Engineer: The target is an Archease domain-containing protein from Apatococcus. The site mixes greasy and aromatic side chains with charged ones, so a binder has to cover nonpolar surface without leaving buried charges unpaired. Our starting point is an 82-residue helical minibinder.

Target sequence: MSTKQEADLPQRPQRKRREKQTTADQKSAAQQVSCDFKPPPETQAGRAPAQLESSAAGQPEGANYEYLDHPADVQLHSWGTTLEEAFEGAALAMFNYMTPLKDIKVNKTLTRTYEAEGHDLHTLLFQYLDEMLFVFATEMFVPCKIAVTQLDRSSWKIKATGRGETFSKSQHVQGTEVKAITYSAMQVIETNQKTDIYVIVDI

Starting binder: MLEYREKQMEALKELLEIMRELEEKPPTKELAEKFYELGEKFREASAEYNKILGSPPSPQQQKVLDEIEEIEEELKEELKSQ

Structure prediction before any mutation:
Amino acid sequence: MSTKQEADLPQRPQRKRREKQTTADQKSAAQQVSCDFKPPPETQAGRAPAQLESSAAGQPEGANYEYLDHPADVQLHSWGTTLEEAFEGAALAMFNYMTPLKDIKVNKTLTRTYEAEGHDLHTLLFQYLDEMLFVFATEMFVPCKIAVTQLDRSSWKIKATGRGETFSKSQHVQGTEVKAITYSAMQVIETNQKTDIYVIVDI
Amino acid sequence: MLEYREKQMEALKELLEIMRELEEKPPTKELAEKFYELGEKFREASAEYNKILGSPPSPQQQKVLDEIEEIEEELKEELKSQ
């Protein structure tokens, strides 16, 4: 049960720009959004282990997540000695499925803060992951490092920071798109020594 | 639920493409009308999705909703003088 030391810096993007001036920054975001993030066409013979192998091969060393077999979607399994660590792993698993995180560099000028609220543990997990997907859909930001800085079990609020970079087809491998979080078979299993999270995401 | 999520994301993608165009070129009435139509589709799909979830819009979703409304108001004002 180690305590994480996190600097909780405000992330305030400068959204209001002069027309035409910040073309490079806005062009990057616009290019990311106008690229359809779609998986490659299904390939050989119904052995889709190529995508699972790709995702597994793209995992950073020491990752606290894995992918479990599912007939149509993918089941994420993450773990940790704390609930926060398992939440971090679940989000990393989700993004690693979409693009190998070993290829994502931390851009020190890009930090994203995620906030979500639920009314119990399952809805908190859902809203947490769903918010990160929506940020990805609007900004193409891929966190390769995630720190949960607040997780309040009395108010069911969570705050996390992500560090990474904007997805770019010229620099990053396109994996499988995650379309939605589901409650199907969702589990958060806490023991004195370990937390396990299971989430099925729609692909 | 997936149907509304897909409609939400489809409208969002097109809206974001138009936002990029508006940074490069002055708006036309045709482009603005397309933006208004897509804004309505995004709002409707988002509302249905959130209704099924039993939740308010997420922080990022609300930020995008507000930005779309802001741009809609700017377009109406800019094209009013034409």

Analyst: All the structures and binding outcomes here are computed predictions, not measurements. At the start, the binder's M9, L12, F42 and V64 gather around the target's F134, while its R5 and Y49 bond to the target's D130. Each mutant is compared with the template, meaning the best design so far.

Engineer: Describe the change in predicted affinity from R5L+E23Y.

Analyst: Predicted affinity falls sharply, and the complex has no reliable pose. In the binder's first helix, R5 forms a salt bridge with the target's D130, which leucine cannot do, while E23 has no steady partner. The lost charge pair is a plausible cause, but the two edits are not separated here.

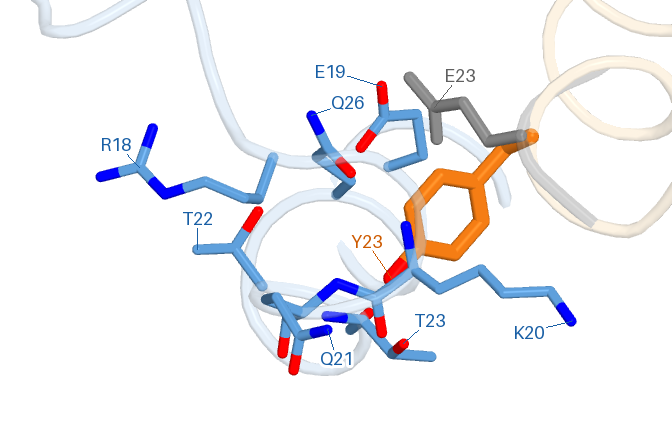
E23Y laid onto the earlier pose near the target's R18, Q21 and Q26, with the old side chain gray, the new one orange and target residues blue. Dashes in these pictures mark polar contacts in a single prediction; the text follows the consensus of the predictions, so the two can differ.

Engineer: Does E23A+Y49H make the association less stable?

Analyst: Yes, it is predicted to be less stable. A23 only grazes the target's R18 and Q26, and H49, in the second helix, keeps tyrosine's hydrogen bond to the target's D130. The pose shifts, and the binder's Q60 loses the target's F134, T138 and E139, although its Q61 gains a bond to E131. Neither edit can be singled out.

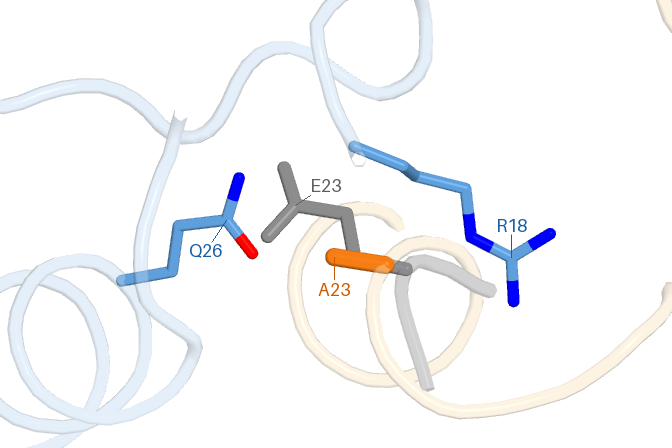
E23A with the target's R18 and Q26.

Engineer: Tell me whether V64Y affects binding.

Analyst: It seems to: predicted binding weakens. In the third helix, tyrosine rests against the target's F134 and T138 just as valine does. But the binder moves, its F42 leaves F134, and its Q60 loses a hydrogen bond to T138. The ring may be too bulky for this spot.

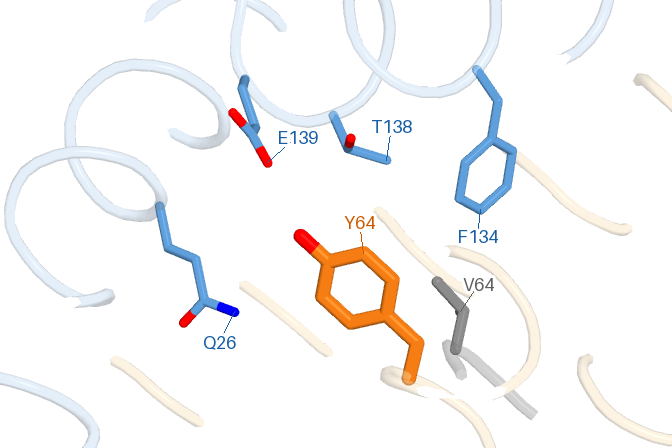
V64Y with the target's F134, T138 and E139.

Engineer: What does L53W do to predicted affinity?

Analyst: It drops steeply. L53, in the second helix, lies against the target's F126, and with tryptophan there is no dependable pose. Pairing two aromatic rings sounds attractive, but the much larger side chain probably does not fit where leucine sits.

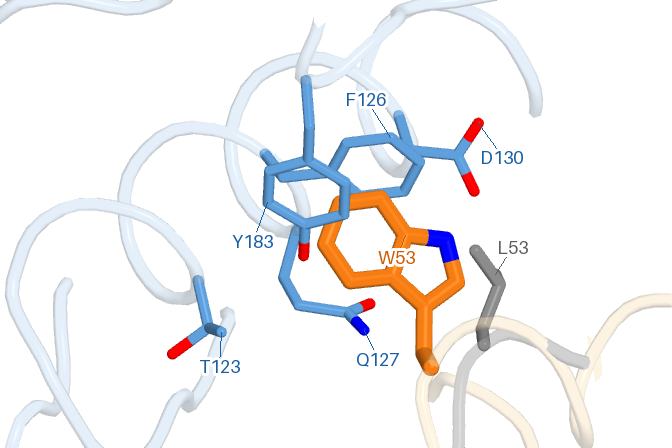
L53W laid onto the earlier pose, with the target's F126, Q127 and D130.

Engineer: Is the association less stable with R5F+L16P?

Analyst: Yes, far less in the prediction, with no trustworthy placement of the binder. Phenylalanine cannot form R5's salt bridge with the target's D130. Proline replaces a leucine that touches the target's V33, and it also tends to break helices. Either edit could be enough.

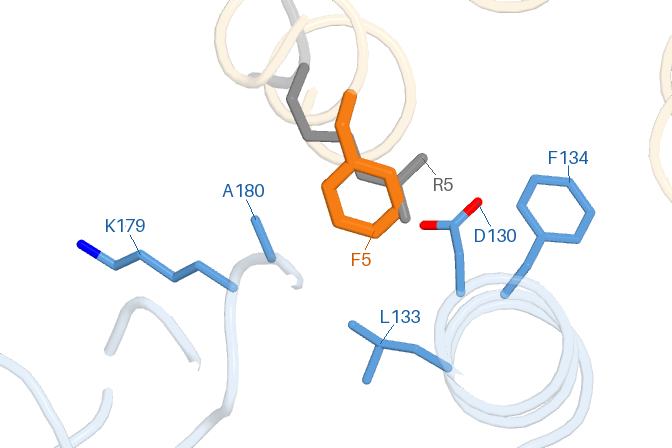
R5F with the target's D130, L133 and F134.

Engineer: Does R5M alone affect binding?

Analyst: It seems to: modelled binding weakens greatly, and again no pose is convincing. Methionine is long and flexible like arginine, but has no positive charge to offer the target's D130. This isolates position 5 and suggests that reach alone is insufficient.

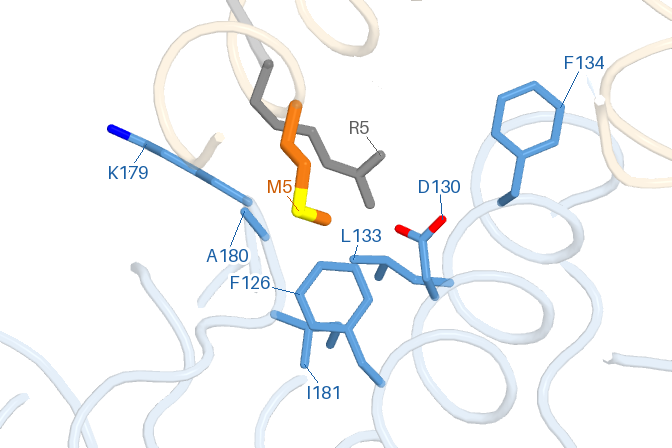
R5M with the target's D130, F134 and K179.

Engineer: Describe the predicted effect of R5D+E67Q on affinity.

Analyst: Predicted affinity falls a long way, and the pose is unresolved. Aspartate puts a negative charge where arginine paired with the target's negative D130. In the third helix, glutamine removes the charge behind E67's salt bridge to the target's R15. Losing R5 could account for the result, so this says little about E67.

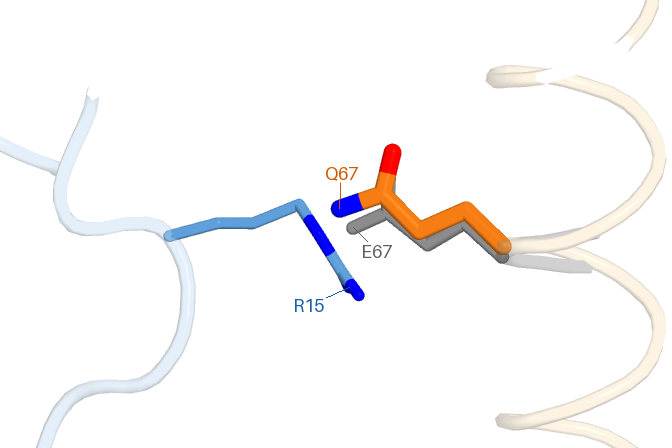
E67Q laid onto the earlier pose beside the target's R15.

Engineer: Does M9I destabilize the association?

Analyst: No, the predicted association becomes more stable, and M9I enters the template. Isoleucine, in the first helix, covers the same target residues as methionine, F134 and A137. The pose shifts, and the binder's Q60 and V64 both lose contact with the target's T138. A compact, less flexible side chain may sit better here, but the contacts do not explain the gain.

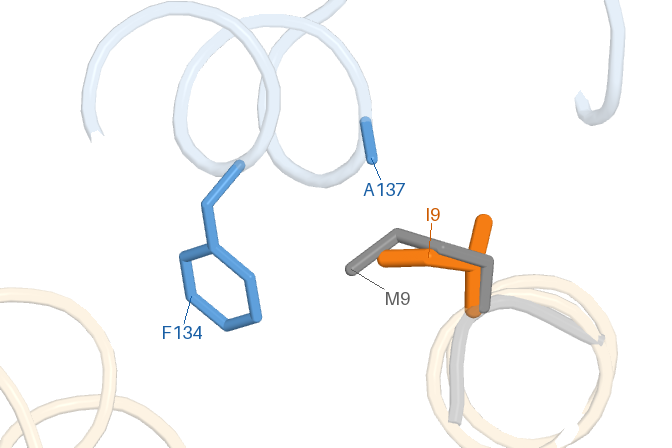
M9I with the target's F134 and A137, the old binder laid onto the new pose.

Engineer: Tell me whether E23Y by itself affects binding on this template.

Analyst: It appears to: predicted binding weakens. E23 now brushes the target's Q14 and R17, whereas tyrosine brushes its R18 in a shifted pose. An acid may suit this arginine-rich stretch better, though such faint contacts are thin evidence.

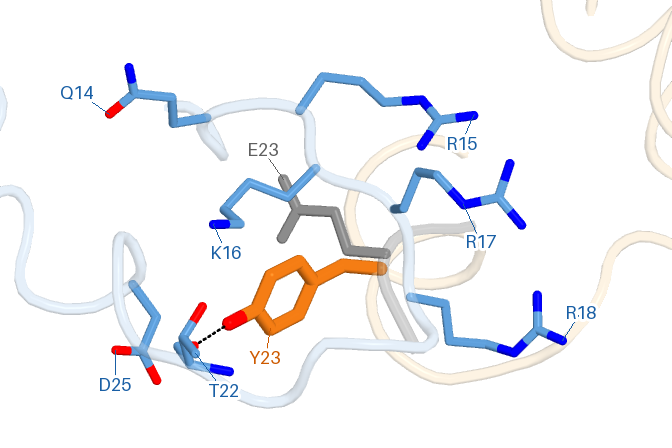
E23Y with the target's Q14, R17 and R18.

Engineer: How does predicted affinity change with K13N?

Analyst: It falls. In the template, K13 of the first helix lies against the target's K27 and forms a salt bridge with its E177. Asparagine is shorter and neutral, and after the binder shifts it only skims the target's V33, S34 and A137. The missing charge pair is the likely cost.

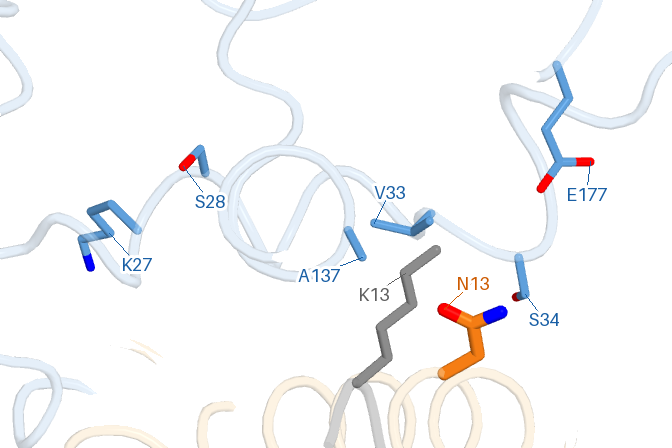
K13N with the target's K27, V33, S34, A137 and E177.

Engineer: Does L16F make the complex less stable?

Analyst: Yes, it is computed to be much less stable. Leucine and phenylalanine both meet the target's T138, but with the ring the pose changes and the binder's neighboring L12 comes off the target's A137. A new salt bridge from the binder's E67 to the target's R12 does not compensate. The extra bulk may disturb how the first helix sits.

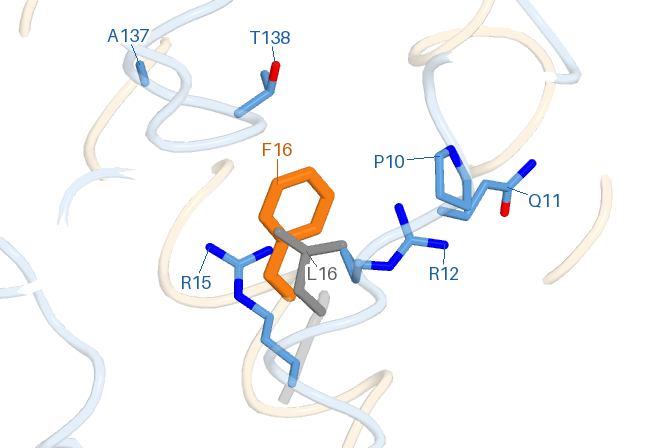
L16F with the target's R12, A137 and T138.

Engineer: Does P56K have any effect on binding?

Analyst: It seems to: predicted binding improves, so the template becomes M9I+P56K. The proline, in the loop between the second and third helices, has no steady target contact, and lysine just reaches the target's E117. As the pose adjusts, the binder's Q60 gains a backbone hydrogen bond to the target's E131 and recovers its bond to T138, while the binder's I9 leaves A137 and its V64 leaves F134. A freer loop or a mild charge attraction could be responsible.

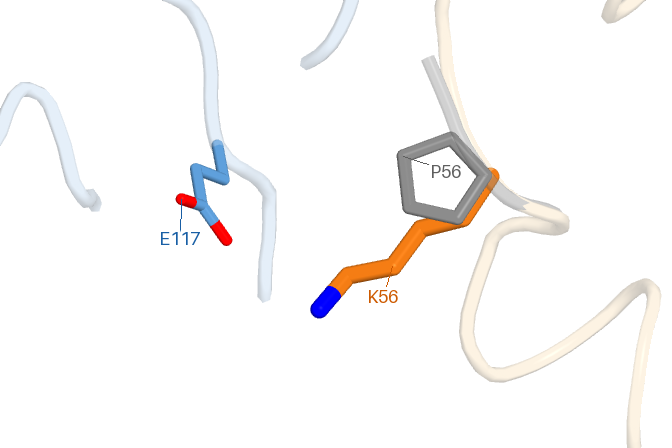
P56K with the target's E117.

Engineer: Describe the change in predicted affinity from P59E+K63Q.

Analyst: It falls markedly. P59, early in the third helix, rests on the target's E115. Glutamate touches the target's P10 instead and brings a like charge close to E115. Position 63 trades a faint contact with the target's E139 for one with its L9. The shifted binder gains some packing, but its Q8 leaves the target's F134 and its Q60 loses both recently gained bonds. Repulsion is a reasonable suspect, though K63Q may contribute.

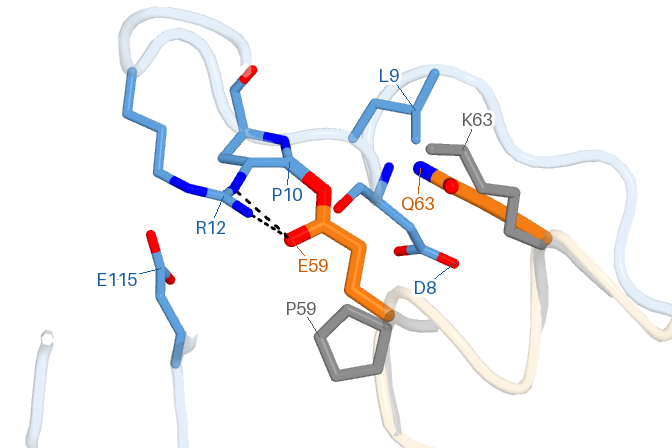
P59E+K63Q with the target's L9, P10 and E115, the old binder laid onto the new pose.

Engineer: Does R5N make the association less stable?

Analyst: Yes, the prediction is far less stable, with no credible pose. In this template, R5 both pairs with the charge of the target's D130 and hydrogen-bonds to its backbone. Asparagine can donate hydrogen bonds but is short and uncharged, so polarity alone seems no substitute for arginine.

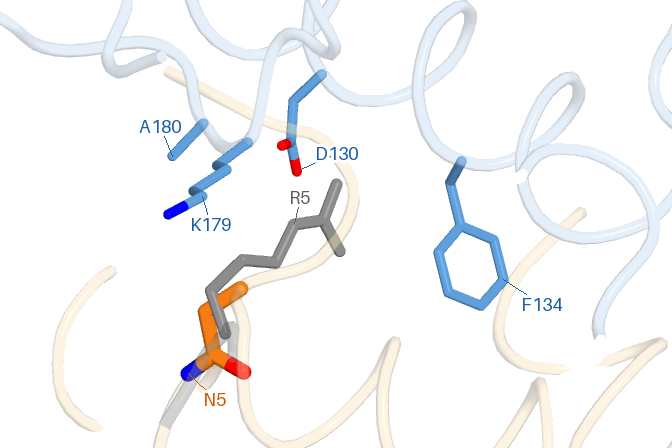
R5N laid onto the earlier pose, with the target's D130, F134, K179 and A180.

Engineer: Tell me whether M1I affects binding.

Analyst: It seems to: predicted binding weakens severely. M1, at the binder's tip, lies on the target's F126, while isoleucine finds no lasting contact and the pose moves. The same swap helps at position 9, but here methionine's longer, flexible chain may be needed to reach the ring.

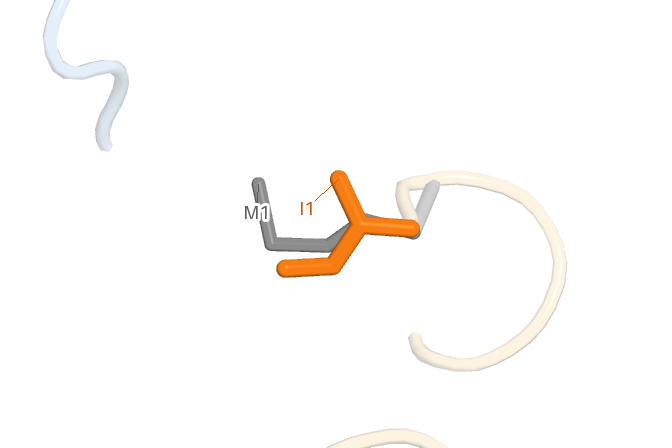
M1I, with the old binder laid onto the new pose and no target residue close enough to draw.

Engineer: What happens to predicted affinity with V64E?

Analyst: It drops heavily. Valine touches the target's T138 in this template, whereas glutamate lies against its F134 and forms a salt bridge with its R12. The binder shifts and gains other contacts, including an E67 bridge to that arginine. However, its Q8, L12 and K13 lose the target's F134, A137 and E177, respectively. Together with V64Y, this suggests that the position prefers something small and nonpolar.

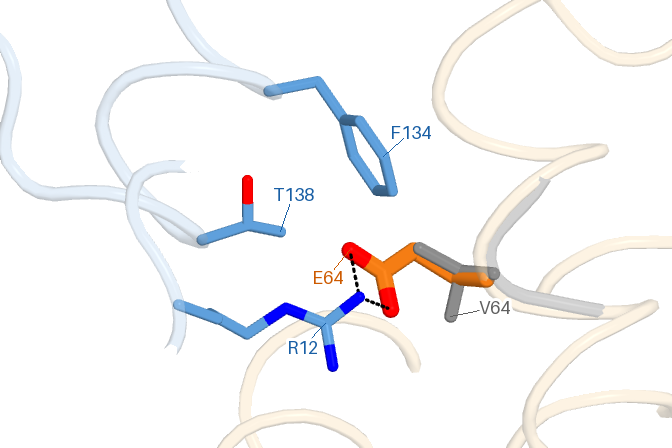
V64E with the target's R12, F134 and T138, the old binder laid onto the new pose.

Engineer: Is the association less stable with Q8W+Q60N?

Analyst: No, it is predicted to be more stable, and both edits join the template. In the first helix, tryptophan takes over glutamine's contact with the target's F134, offering a broader nonpolar face. N60 stays on the target's F134 and V135 and still bonds to E131, but exchanges bonds to T138 and E139 for one to the backbone of T113. In the shifted pose, the binder's I9 and F42 leave F134, while its R5 adds packing on the target's L133 and A180 and a bond to the backbone of K179. Neither edit can take the credit alone.

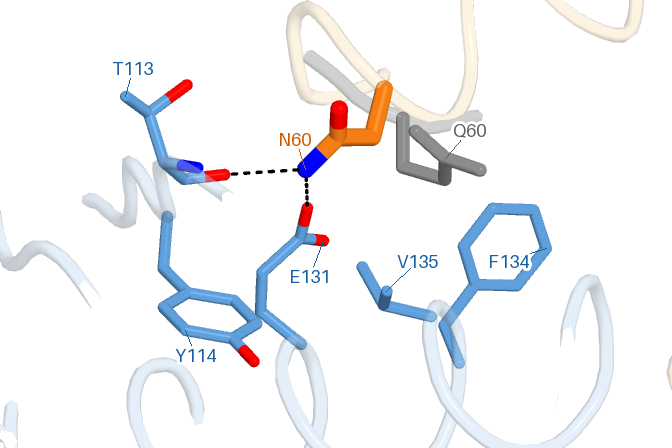
Q60N with the target's T113, E131, F134 and V135, the old binder laid onto the new pose.

Engineer: Which design comes out best overall?

Analyst: The one carrying Q8W+M9I+P56K+Q60N. It is predicted to bind far better than the start, and its modelled interface is confident.

Final binder: MLEYREKWIEALKELLEIMRELEEKPPTKELAEKFYELGEKFREASAEYNKILGSKPSPNQQKVLDEIEEIEEELKEELKSQ

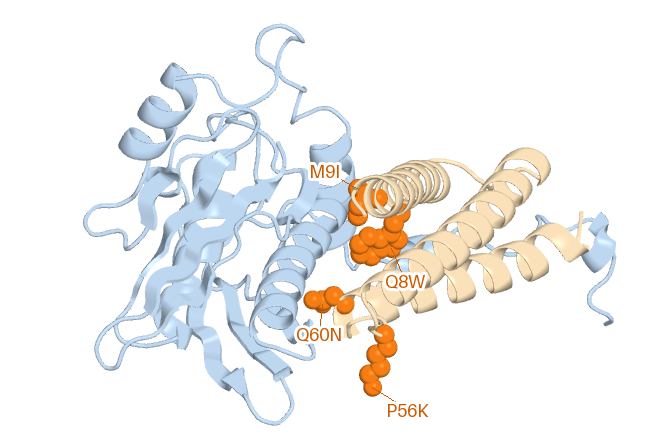
The whole final complex, with the target pale blue, the binder pale orange and side chains that differ from the start as orange spheres.

Engineer: So what does this target want from a binder?

Analyst: The predictions favor arginine at binder position 5, paired with the target's D130 alongside the binder's Y49. Every mutant lacking it loses a reliable pose. They also favor nonpolar cover for the target's F134 and A137, from the binder's W8, I9, L12 and V64, and for its F126, from the binder's M1 and L53.

Around that core, the binder's S58, N60 and Q61 hydrogen-bond to the target's E131, and its K13 pairs with the target's E177. Lysine is favored over proline at binder position 56. The binder's E70 and E74 pair with the target's R17, though neither is tested by an edit.

The predictions disfavor bulky rings at binder positions 16, 23, 53 and 64, isoleucine at 1, asparagine at 13, an acid at 64, and possibly an acid at 59, beside the target's E115. A new salt bridge is no guarantee of better predicted binding when the first helix loses contacts in exchange.